# Side-chain replacements in an antibody Fv against a SagB-type dehydrogenase

Target, a bacterial SagB-type dehydrogenase domain-containing protein: MYPLQLYLVVGTVQDLTPGVYGYHPDRHHLVLIQRSDRRNLLASAAFGQDWLANAAAIVVFAADYNRTTRKYGESGKRYVHMKAGHAGQNLFLQAGALDLITVIVGDFDDEEIANVLGLPVQEQSLILMPIGRKQ

Starting Fv, with heavy (HC) and light (LC) chains each numbered sequentially: VH: DVQLQESGPSLVKPSQTLSLTCSVTGDSVTSRIWSWIRKFPGNRLEYMGFVAKSGRTMYNPSLKSRISITRDTSKNQYYLDLNSVTTEDTATYYCANTNNGYWGQGTLVTVSA VL: DIVLTQSPATLSVTPGNSVSLSCRASQSVDIALHWYQQKSHESPRLLIKYADQLMSGIPSRFSGSGSGTDFTLSINSVETEDFGMYFCQQRLSNIPTFGGGTKLEIK

Predicted complex (target, then binder):
Amino acid sequence: MYPLQLYLVVGTVQDLTPGVYGYHPDRHHLVLIQRSDRRNLLASAAFGQDWLANAAAIVVFAADYNRTTRKYGESGKRYVHMKAGHAGQNLFLQAGALDLITVIVGDFDDEEIANVLGLPVQEQSLILMPIGRKQ
Amino acid sequence: DVQLQESGPSLVKPSQTLSLTCSVTGDSVTSRIWSWIRKFPGNRLEYMGFVAKSGRTMYNPSLKSRISITRDTSKNQYYLDLNSVTTEDTATYYCANTNNGYWGQGTLVTVSA
Amino acid sequence: DIVLTQSPATLSVTPGNSVSLSCRASQSVDIALHWYQQKSHESPRLLIKYADQLMSGIPSRFSGSGSGTDFTLSINSVETEDFGMYFCQQRLSNIPTFGGGTKLEIK
């Protein structure tokens, strides 16, 4: 019962058309949700943080709290937040291993993020992680 | 059911500070982005600034040295302070969350000697 | 500054007819363009967000279209309660800006 859902906002990634993708871990594949480069809209929703607009891609960790709160009640929110922290740290370490850089962005307009990504009504964004190379 | 209500003086003298309060009911002042917007005579709307859920504030550059937006979580209110007002600041002031279309009724503030 | 230019400034229409209101941005705002209605002595009412997403409780005779720099609000079969001011707003920049408005009035 894994509560997180990953999205990838693609800008400039070799062999991957710009757009918003959902990640499906069962088959390790991406499913296109929105066809256009939405990095500028996402940066606006995060209060104009320019590195979001200029990142090659942005990984978004969202959650459906109901999947966890159905089993654990109100304590399920704490479990979701801990899982998001773990996932973000794993991405941070993996980016470093690939000689890439990222940061954790947690301050944004949740409702605007949902609109930009086309999230299901039951999902909420928790963190954004722009991915790029050092310059 | 989210409701916003502005309160404060309707008349302020030039050079004074305009201070307004927005009372929020039906939601927490920390759960959304809350803004101040004003409408001048002649129907021109100006977005003044906001306070985000985290407490981050962002202000219209035309007002940046004069404006302050703060909040009080225990009273579930947020505030506008606009320093050194002139007659050009005469307007109807609204508190709002524009993403969801929540607006107060507006309060007319006249700046005159 | 992203400047929004609304046209026409005033639009006179007989109830039952359809109208279109224009909003042009000085630079691309992608789909971050929103439409408000404001009647006399009332607060603004959000009609449409993100160019074409009708807000809950807004009659289906309202619709929006456009992206980038050119946007349109359409009202199919105008009703008497539709008269008032209409504003567009962009929220791509850190501080949103509004258009100057279009007054919709009875012909």
């Amino acid at each position: 019962m894994y509560p997180l859902q990953l999205y990838l906002v693609v800008g400039t990634v070799q062999d991957l058309t710009p757009g918003v993708y959902g990640y499906h871990p069962d088959r390790h594949h991406l499913v296109l949700i929105q066809r256009s480069d939405r990095r500028n809209l996402l940066a606006s929703a995060a209060f104009g943080q320019d590195w979001l607009a200029n990142a090659a891609a942005i990984v978004v960790f969202a959650a459906d709290y109901n999947r966890t709160t159905r089993k654990y009640g109100e304590s399920g929110k704490r479990y979701v937040h801990m899982k998001a922290g773990h996932a973000g740290q794993n991405l941070f370490l993996q980016a470093g291993a690939l000689d890439l850089i990222t940061v954790i962005v947690g301050d944004f307009d949740d409702e605007e993020i949902a609109n930009v990504l086309g999230l299901p009504v039951q999902e909420q964004s928790l963190i954004l992680m722009p991915i790029g190379r050092k310059q | 059911d989210v409701q916003l209500q502005e309160s404060g003086p309707s008349l302020v003298k030039p050079s004074q500070t305009l201070s307004l309060t927005c009372s929020v009911t039906g939601d927490s002042v920390t759960s959304r982005i809350w803004s101040w917007i004003r409408k001048f005579p002649g129907n021109r709307l100006e977005y003044m600034g906001f306070v985000a859920k985290s407490g981050r504030t962002m202000y219209n550059p035309s007002l940046k040295s004069r404006i302050s937006i703060t909040r009080d979580t225990s009273k579930n209110q947020y505030y506008l302070d606009l320093n050194s007002v002139t007659t050009e600041d005469t307007a109807t002031y609204y508190c709002a969350n524009t993403n969801n279309g929540y607006w107060g009724q507006g309060t007319l503030v006249t700046v005159s000697a | 500054d992203i400047v929004l230019t609304q046209s026409p400034a005033t639009l006179s229409v007989t109830p039952g007819n359809s109208v279109s209101l224009s909003c042009r941005a000085s630079q691309s705002v992608d789909i971050a363009l929103h439409w408000y209605q404001q009647k006399s002595h009332e607060s603004p009412r959000l009609l449409i967000k993100y160019a074409d997403q009708l807000m809950s409780g807004i009659p289906s005779r309202f619709s929006g279209s456009g992206s980038g720099t050119d946007f349109t609000l359409s009202i199919n079969s105008v009703e008497t309660e539709d008269f008032g001011m209409y504003f567009c707003q962009q929220r791509l920049s850190n501080i949103p800006t509004f258009g100057g408005g279009t007054k919709l009035e009875i012909k």

Binding was never measured; all structures and effects reported here are computed predictions.

## 1. LC Y50W

LC Y50 hydrogen-bonded to target E112 and packed against E112 and N115. With Y50W, predicted binding held steady, and the starting design remained the incumbent. Tryptophan kept the packing without the hydrogen bond, suggesting that this bond was dispensable.

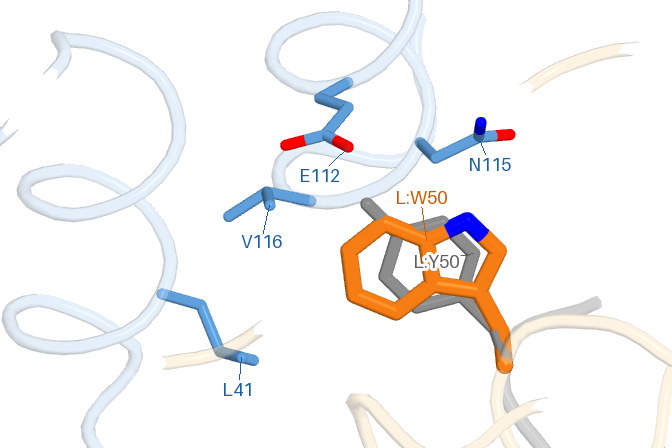
LC Y50W beside target E112 and N115, with the old side chain gray, the new one orange and target residues blue. Only one of the repeated predictions is pictured each time, with dashes for its possible hydrogen bonds; only those that persist from model to model count as bonds in the text.

## 2. HC R56Y

HC R56 lay against target F47 and formed a salt bridge with D107. Taken on its own, R56Y appeared to disfavor binding in the model. Tyrosine still touched F47, but HC M58 no longer did, and the salt bridge disappeared. A neutral ring was probably a poor partner for the aspartate.

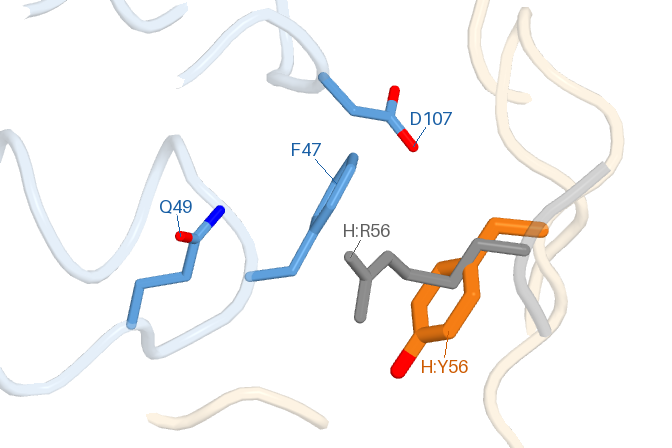
HC R56Y with target F47 and D107.

## 3. HC R32G + HC F50I + LC Y50D

HC R32 paired with target E111, HC F50 contacted F47, and LC Y50 met E112 and N115. Together, the replacements pushed predicted binding sharply downward. Glycine lost the salt bridge, isoleucine retained F47, and aspartate bonded to N115 but sat near the like-charged E112. Poorer charge matching was a plausible cause, although no replacement was isolated.

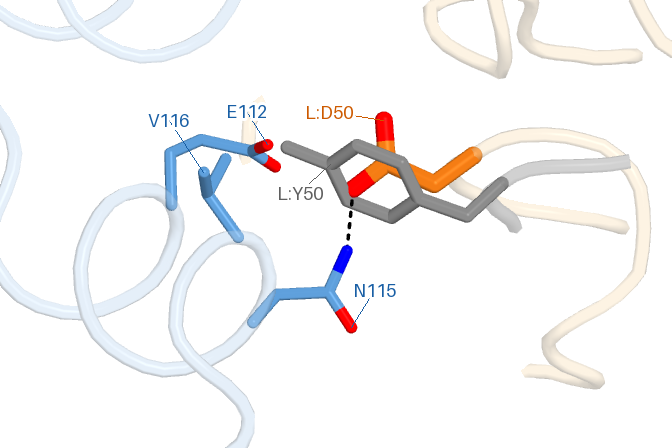
LC Y50D with target E112 and N115.

## 4. LC Y50S

The ring of LC Y50 rested on target E112 and N115, with a hydrogen bond to E112. In this binder, Y50S did not appreciably alter predicted binding. Serine and LC Q53 both hydrogen-bonded to N115, perhaps offsetting the lost ring contacts and the loss of LC R91's salt bridge to E112.

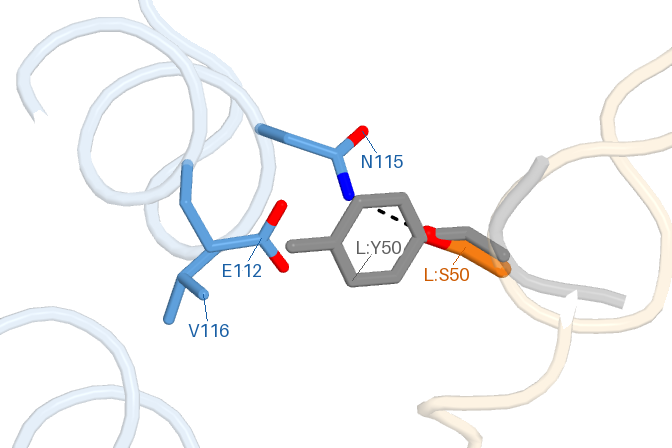
LC Y50S with target E112 and N115.

## 5. LC A32G + LC Y50W

LC A32 only grazed target L41, while LC Y50 engaged E112 and N115. This mutant was expected to bind more tightly than the incumbent, and replaced it. Glycine stayed marginal to L41, but tryptophan now reached V116 as well as E112 and N115. Because Y50W alone had been neutral, removing the alanine methyl may have let the larger ring settle against the target helix. A32G was not tested separately.

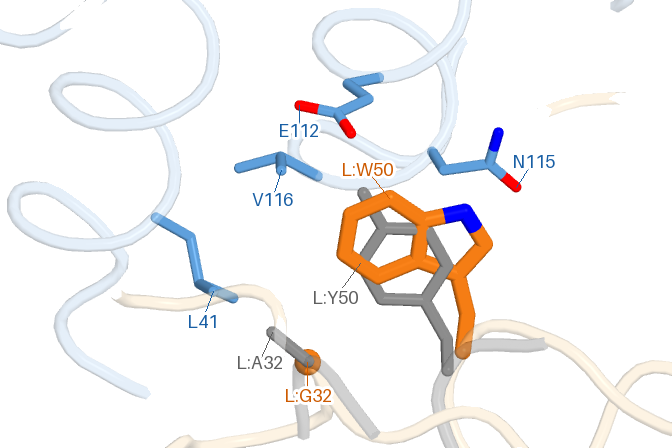
LC A32G + LC Y50W with target L41, E112, N115 and V116.

## 6. HC I33S

HC I33 packed against target F47 and D109. For I33S, predicted binding improved over the incumbent, and the replacement was carried forward. Serine hydrogen-bonded to D109 and, through its backbone, to E111, while HC K53 traded its D110 salt bridge for packing there and a bond to Q124. A small polar residue likely suited this acidic stretch better than a branched hydrocarbon.

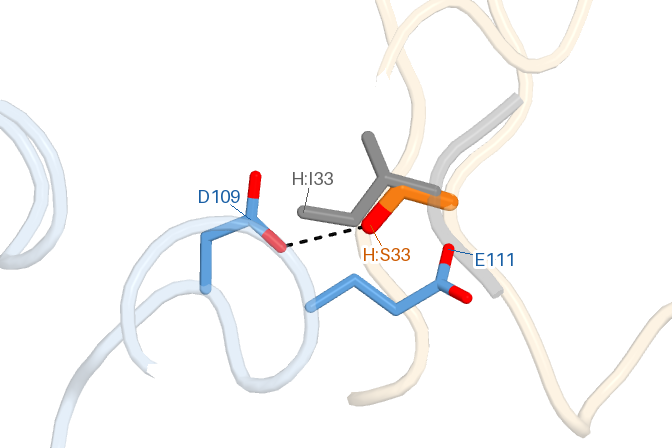
HC I33S with target D109 and E111, the old binder superposed on the new pose.

## 7. LC W50Y + LC R91D

In the incumbent, LC W50 covered target L41, N115 and V116 and bonded to the N115 backbone; LC R91 paired with E112. With both replaced, modelled binding dropped steeply. Tyrosine kept the packing but not the bond. Aspartate made a backbone bond to S44 but brought negative charge near E112, which also lost its bond to HC N99. Repulsion was a likely contributor, though the two replacements were not separated.

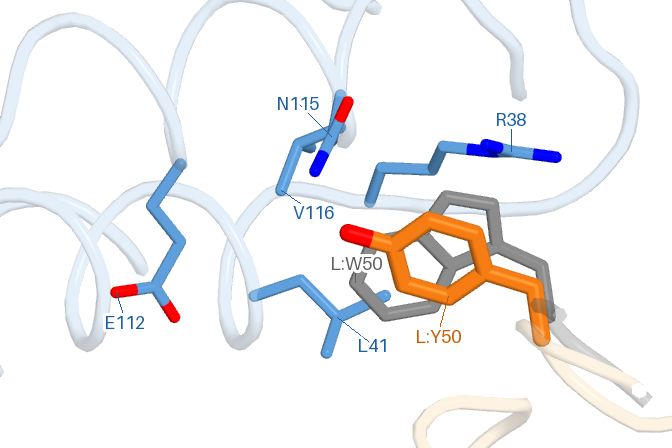
LC W50Y with target L41, N115 and V116.

## 8. HC N97K + LC I31W

HC N97 hydrogen-bonded to target E111, and LC I31 touched S36. Taken as a pair, the replacements appeared to strongly disfavor binding in the model. Lysine formed a salt bridge with E111 and tryptophan still touched S36, but the pose shifted and HC S33 lost both hydrogen bonds. Added bulk at either site may have displaced the binder, outweighing the new charge pair.

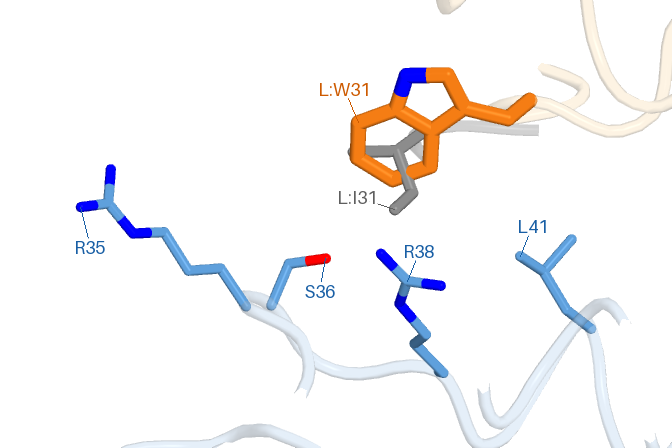
LC I31W with target R35, S36 and R38.

## 9. HC R56K + LC I31N + LC R91Y

HC R56 engaged target F47 and D107, LC I31 contacted S36, and LC R91 paired with E112. Overall, this combination drove predicted binding far downward. The model could not place the binder reliably, so no contacts were available to explain the result.

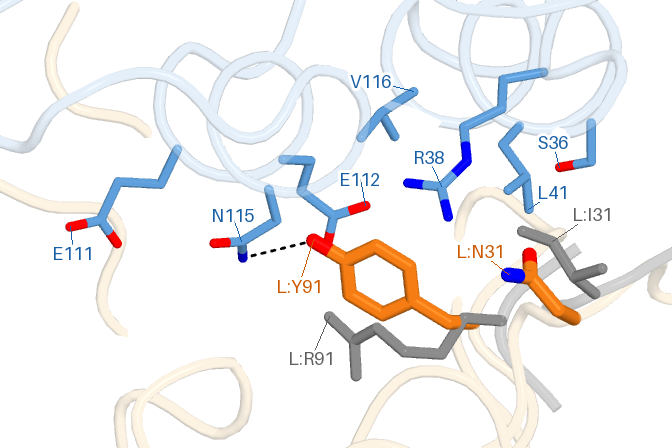
LC I31N + LC R91Y with target S36, L41 and E112.

## 10. HC R56Y

HC R56 still spanned target F47 and D107 in the incumbent. In this binder, R56Y greatly reduced predicted binding, more so than in the starting design. Tyrosine again kept F47 and gave up D107. Bonds from HC S33 to E111 and LC D52 to R35 also vanished, suggesting that the arginine helped steady the wider interface.

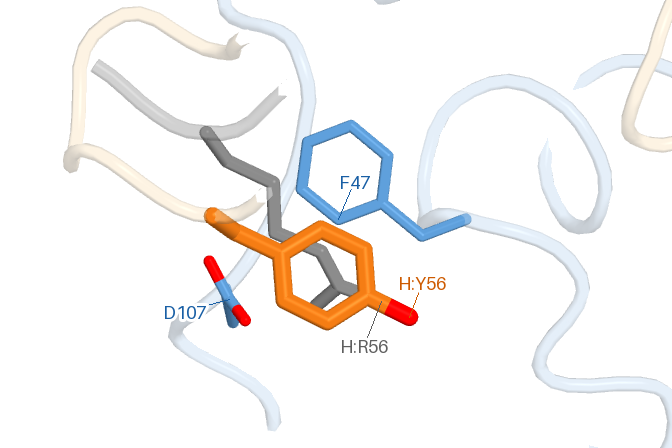
HC R56Y with target F47 and D107.

## 11. HC R56D + LC N94T

HC R56 contacted target F47 and D107, and LC N94 hydrogen-bonded to the G48 backbone. The mutant was expected to bind far more weakly than the incumbent. Aspartate left F47 and faced D107 with like charge, while threonine merely packed against G48. The charge reversal was the likelier cause, given the R56Y results, but was not isolated.

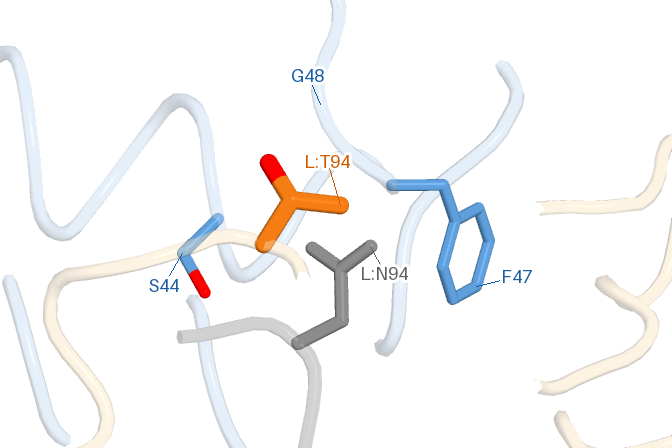
LC N94T with target S44, F47 and G48.

## 12. LC L92G

LC L92 packed against target N40 and L41 and made a backbone bond to S44. For L92G, predicted binding was greatly weakened relative to the incumbent. Glycine held no lasting contact, the pose moved, and HC R32 lost E111. The leucine probably anchored the light chain on this helix, and glycine may also have loosened the loop.

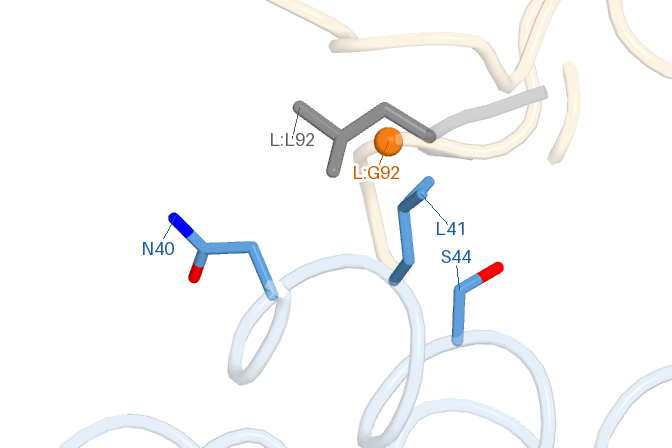
LC L92G with target N40, L41 and S44.

## 13. HC T57K + LC M55L + LC N94V

Neither HC T57 nor LC M55 consistently touched the target; LC N94 bonded to the backbone of target G48. With all three replaced, modelled binding rose, and the mutant became the incumbent. HC K57 and LC L55 also lacked stable contacts, whereas valine packed against S44 and F47 and made a backbone bond to S44. Nonpolar packing beside F47 may explain the gain, but indirect effects of the other replacements were not excluded.

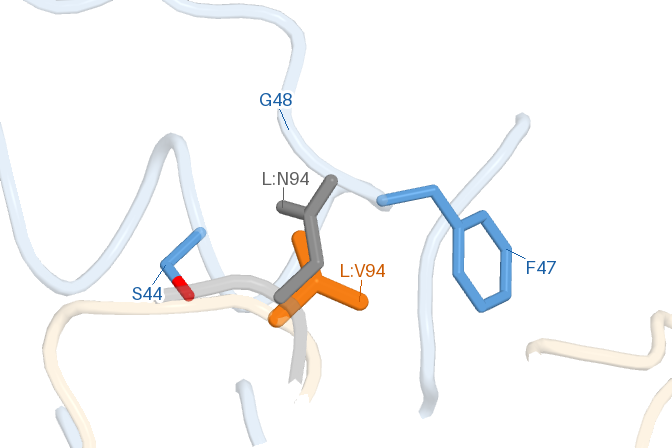
LC N94V with target S44, F47 and G48.

## 14. HC N100Y + LC R91N

HC N100 hydrogen-bonded to target E111, and LC R91 formed a salt bridge with E112. Taken together, the replacements appeared to disfavor binding in the model. Tyrosine only packed against E111, and asparagine offered E112 a neutral hydrogen bond. Either change could have weakened the hold on these glutamates.

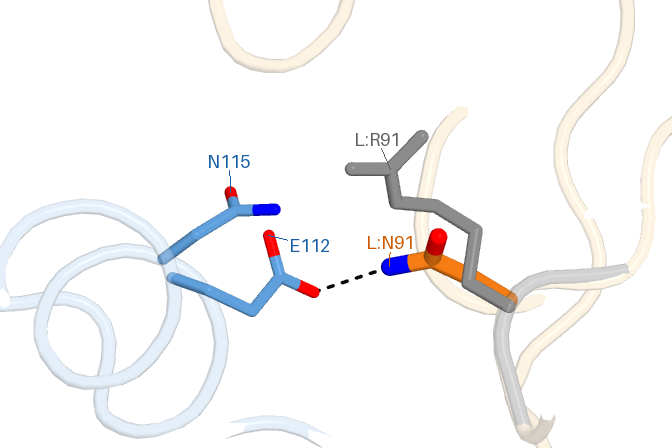
LC R91N with target E112 and N115.

## 15. HC R56Q + LC S93G + LC V94S

HC R56 met target F47 and D107, LC S93 and V94 made backbone bonds to S44, and V94 also packed against S44 and F47. Collectively, the replacements pushed predicted binding steeply downward. Glutamine kept only F47, glycine preserved its backbone bond, and LC S94 fell out of contact. The lost salt bridge and valine packing may both have contributed.

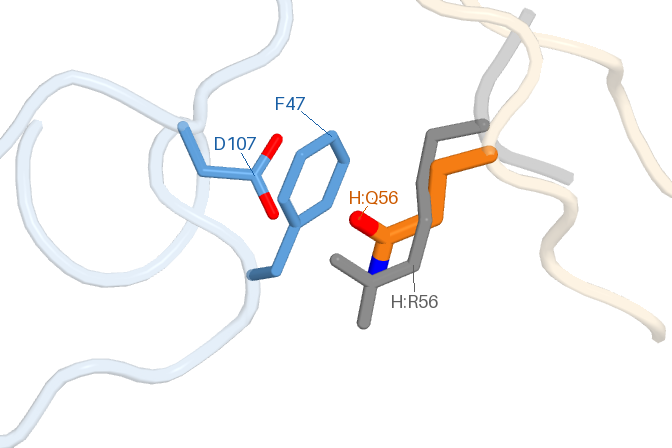
HC R56Q with target F47 and D107.

## Final design and target preferences

The best design, mutant 13, carried HC I33S + HC T57K + LC A32G + LC Y50W + LC M55L + LC N94V. It was predicted to bind far better than the start, with a confidently modelled interface.

Final sequence: VH: DVQLQESGPSLVKPSQTLSLTCSVTGDSVTSRSWSWIRKFPGNRLEYMGFVAKSGRKMYNPSLKSRISITRDTSKNQYYLDLNSVTTEDTATYYCANTNNGYWGQGTLVTVSA VL: DIVLTQSPATLSVTPGNSVSLSCRASQSVDIGLHWYQQKSHESPRLLIKWADQLLSGIPSRFSGSGSGTDFTLSINSVETEDFGMYFCQQRLSVIPTFGGGTKLEIK

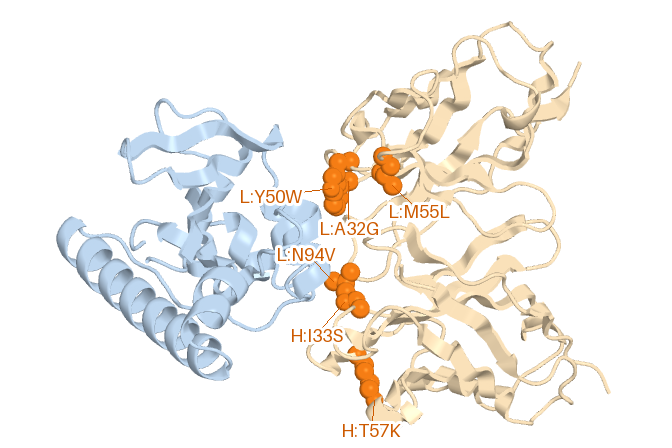
The final complex, with the target pale blue, the binder pale orange and side chains differing from the start as orange spheres.

The predictions favored positive or polar partners for the target's acidic stretch: HC R56 at D107, a small hydroxyl residue at HC 33 beside D109, HC R32, N97 and N100 at E111, and LC R91 at E112. The best-supported choices were HC R56 and S33, each tested by a single replacement.

Elsewhere they favored nonpolar packing: LC L92 against target N40 and L41 and, less certainly, LC V94 alongside HC F50 at F47. LC 50 tolerated tyrosine, serine or tryptophan, and tryptophan accompanied a gain when paired with LC G32.

The predictions argued against removing the LC L92 side chain or the HC R56 charge. On the evidence of combined replacements only, they also disfavored losing LC R91, placing aspartate near target D107 or E112, and enlarging HC 97 and LC 31 together.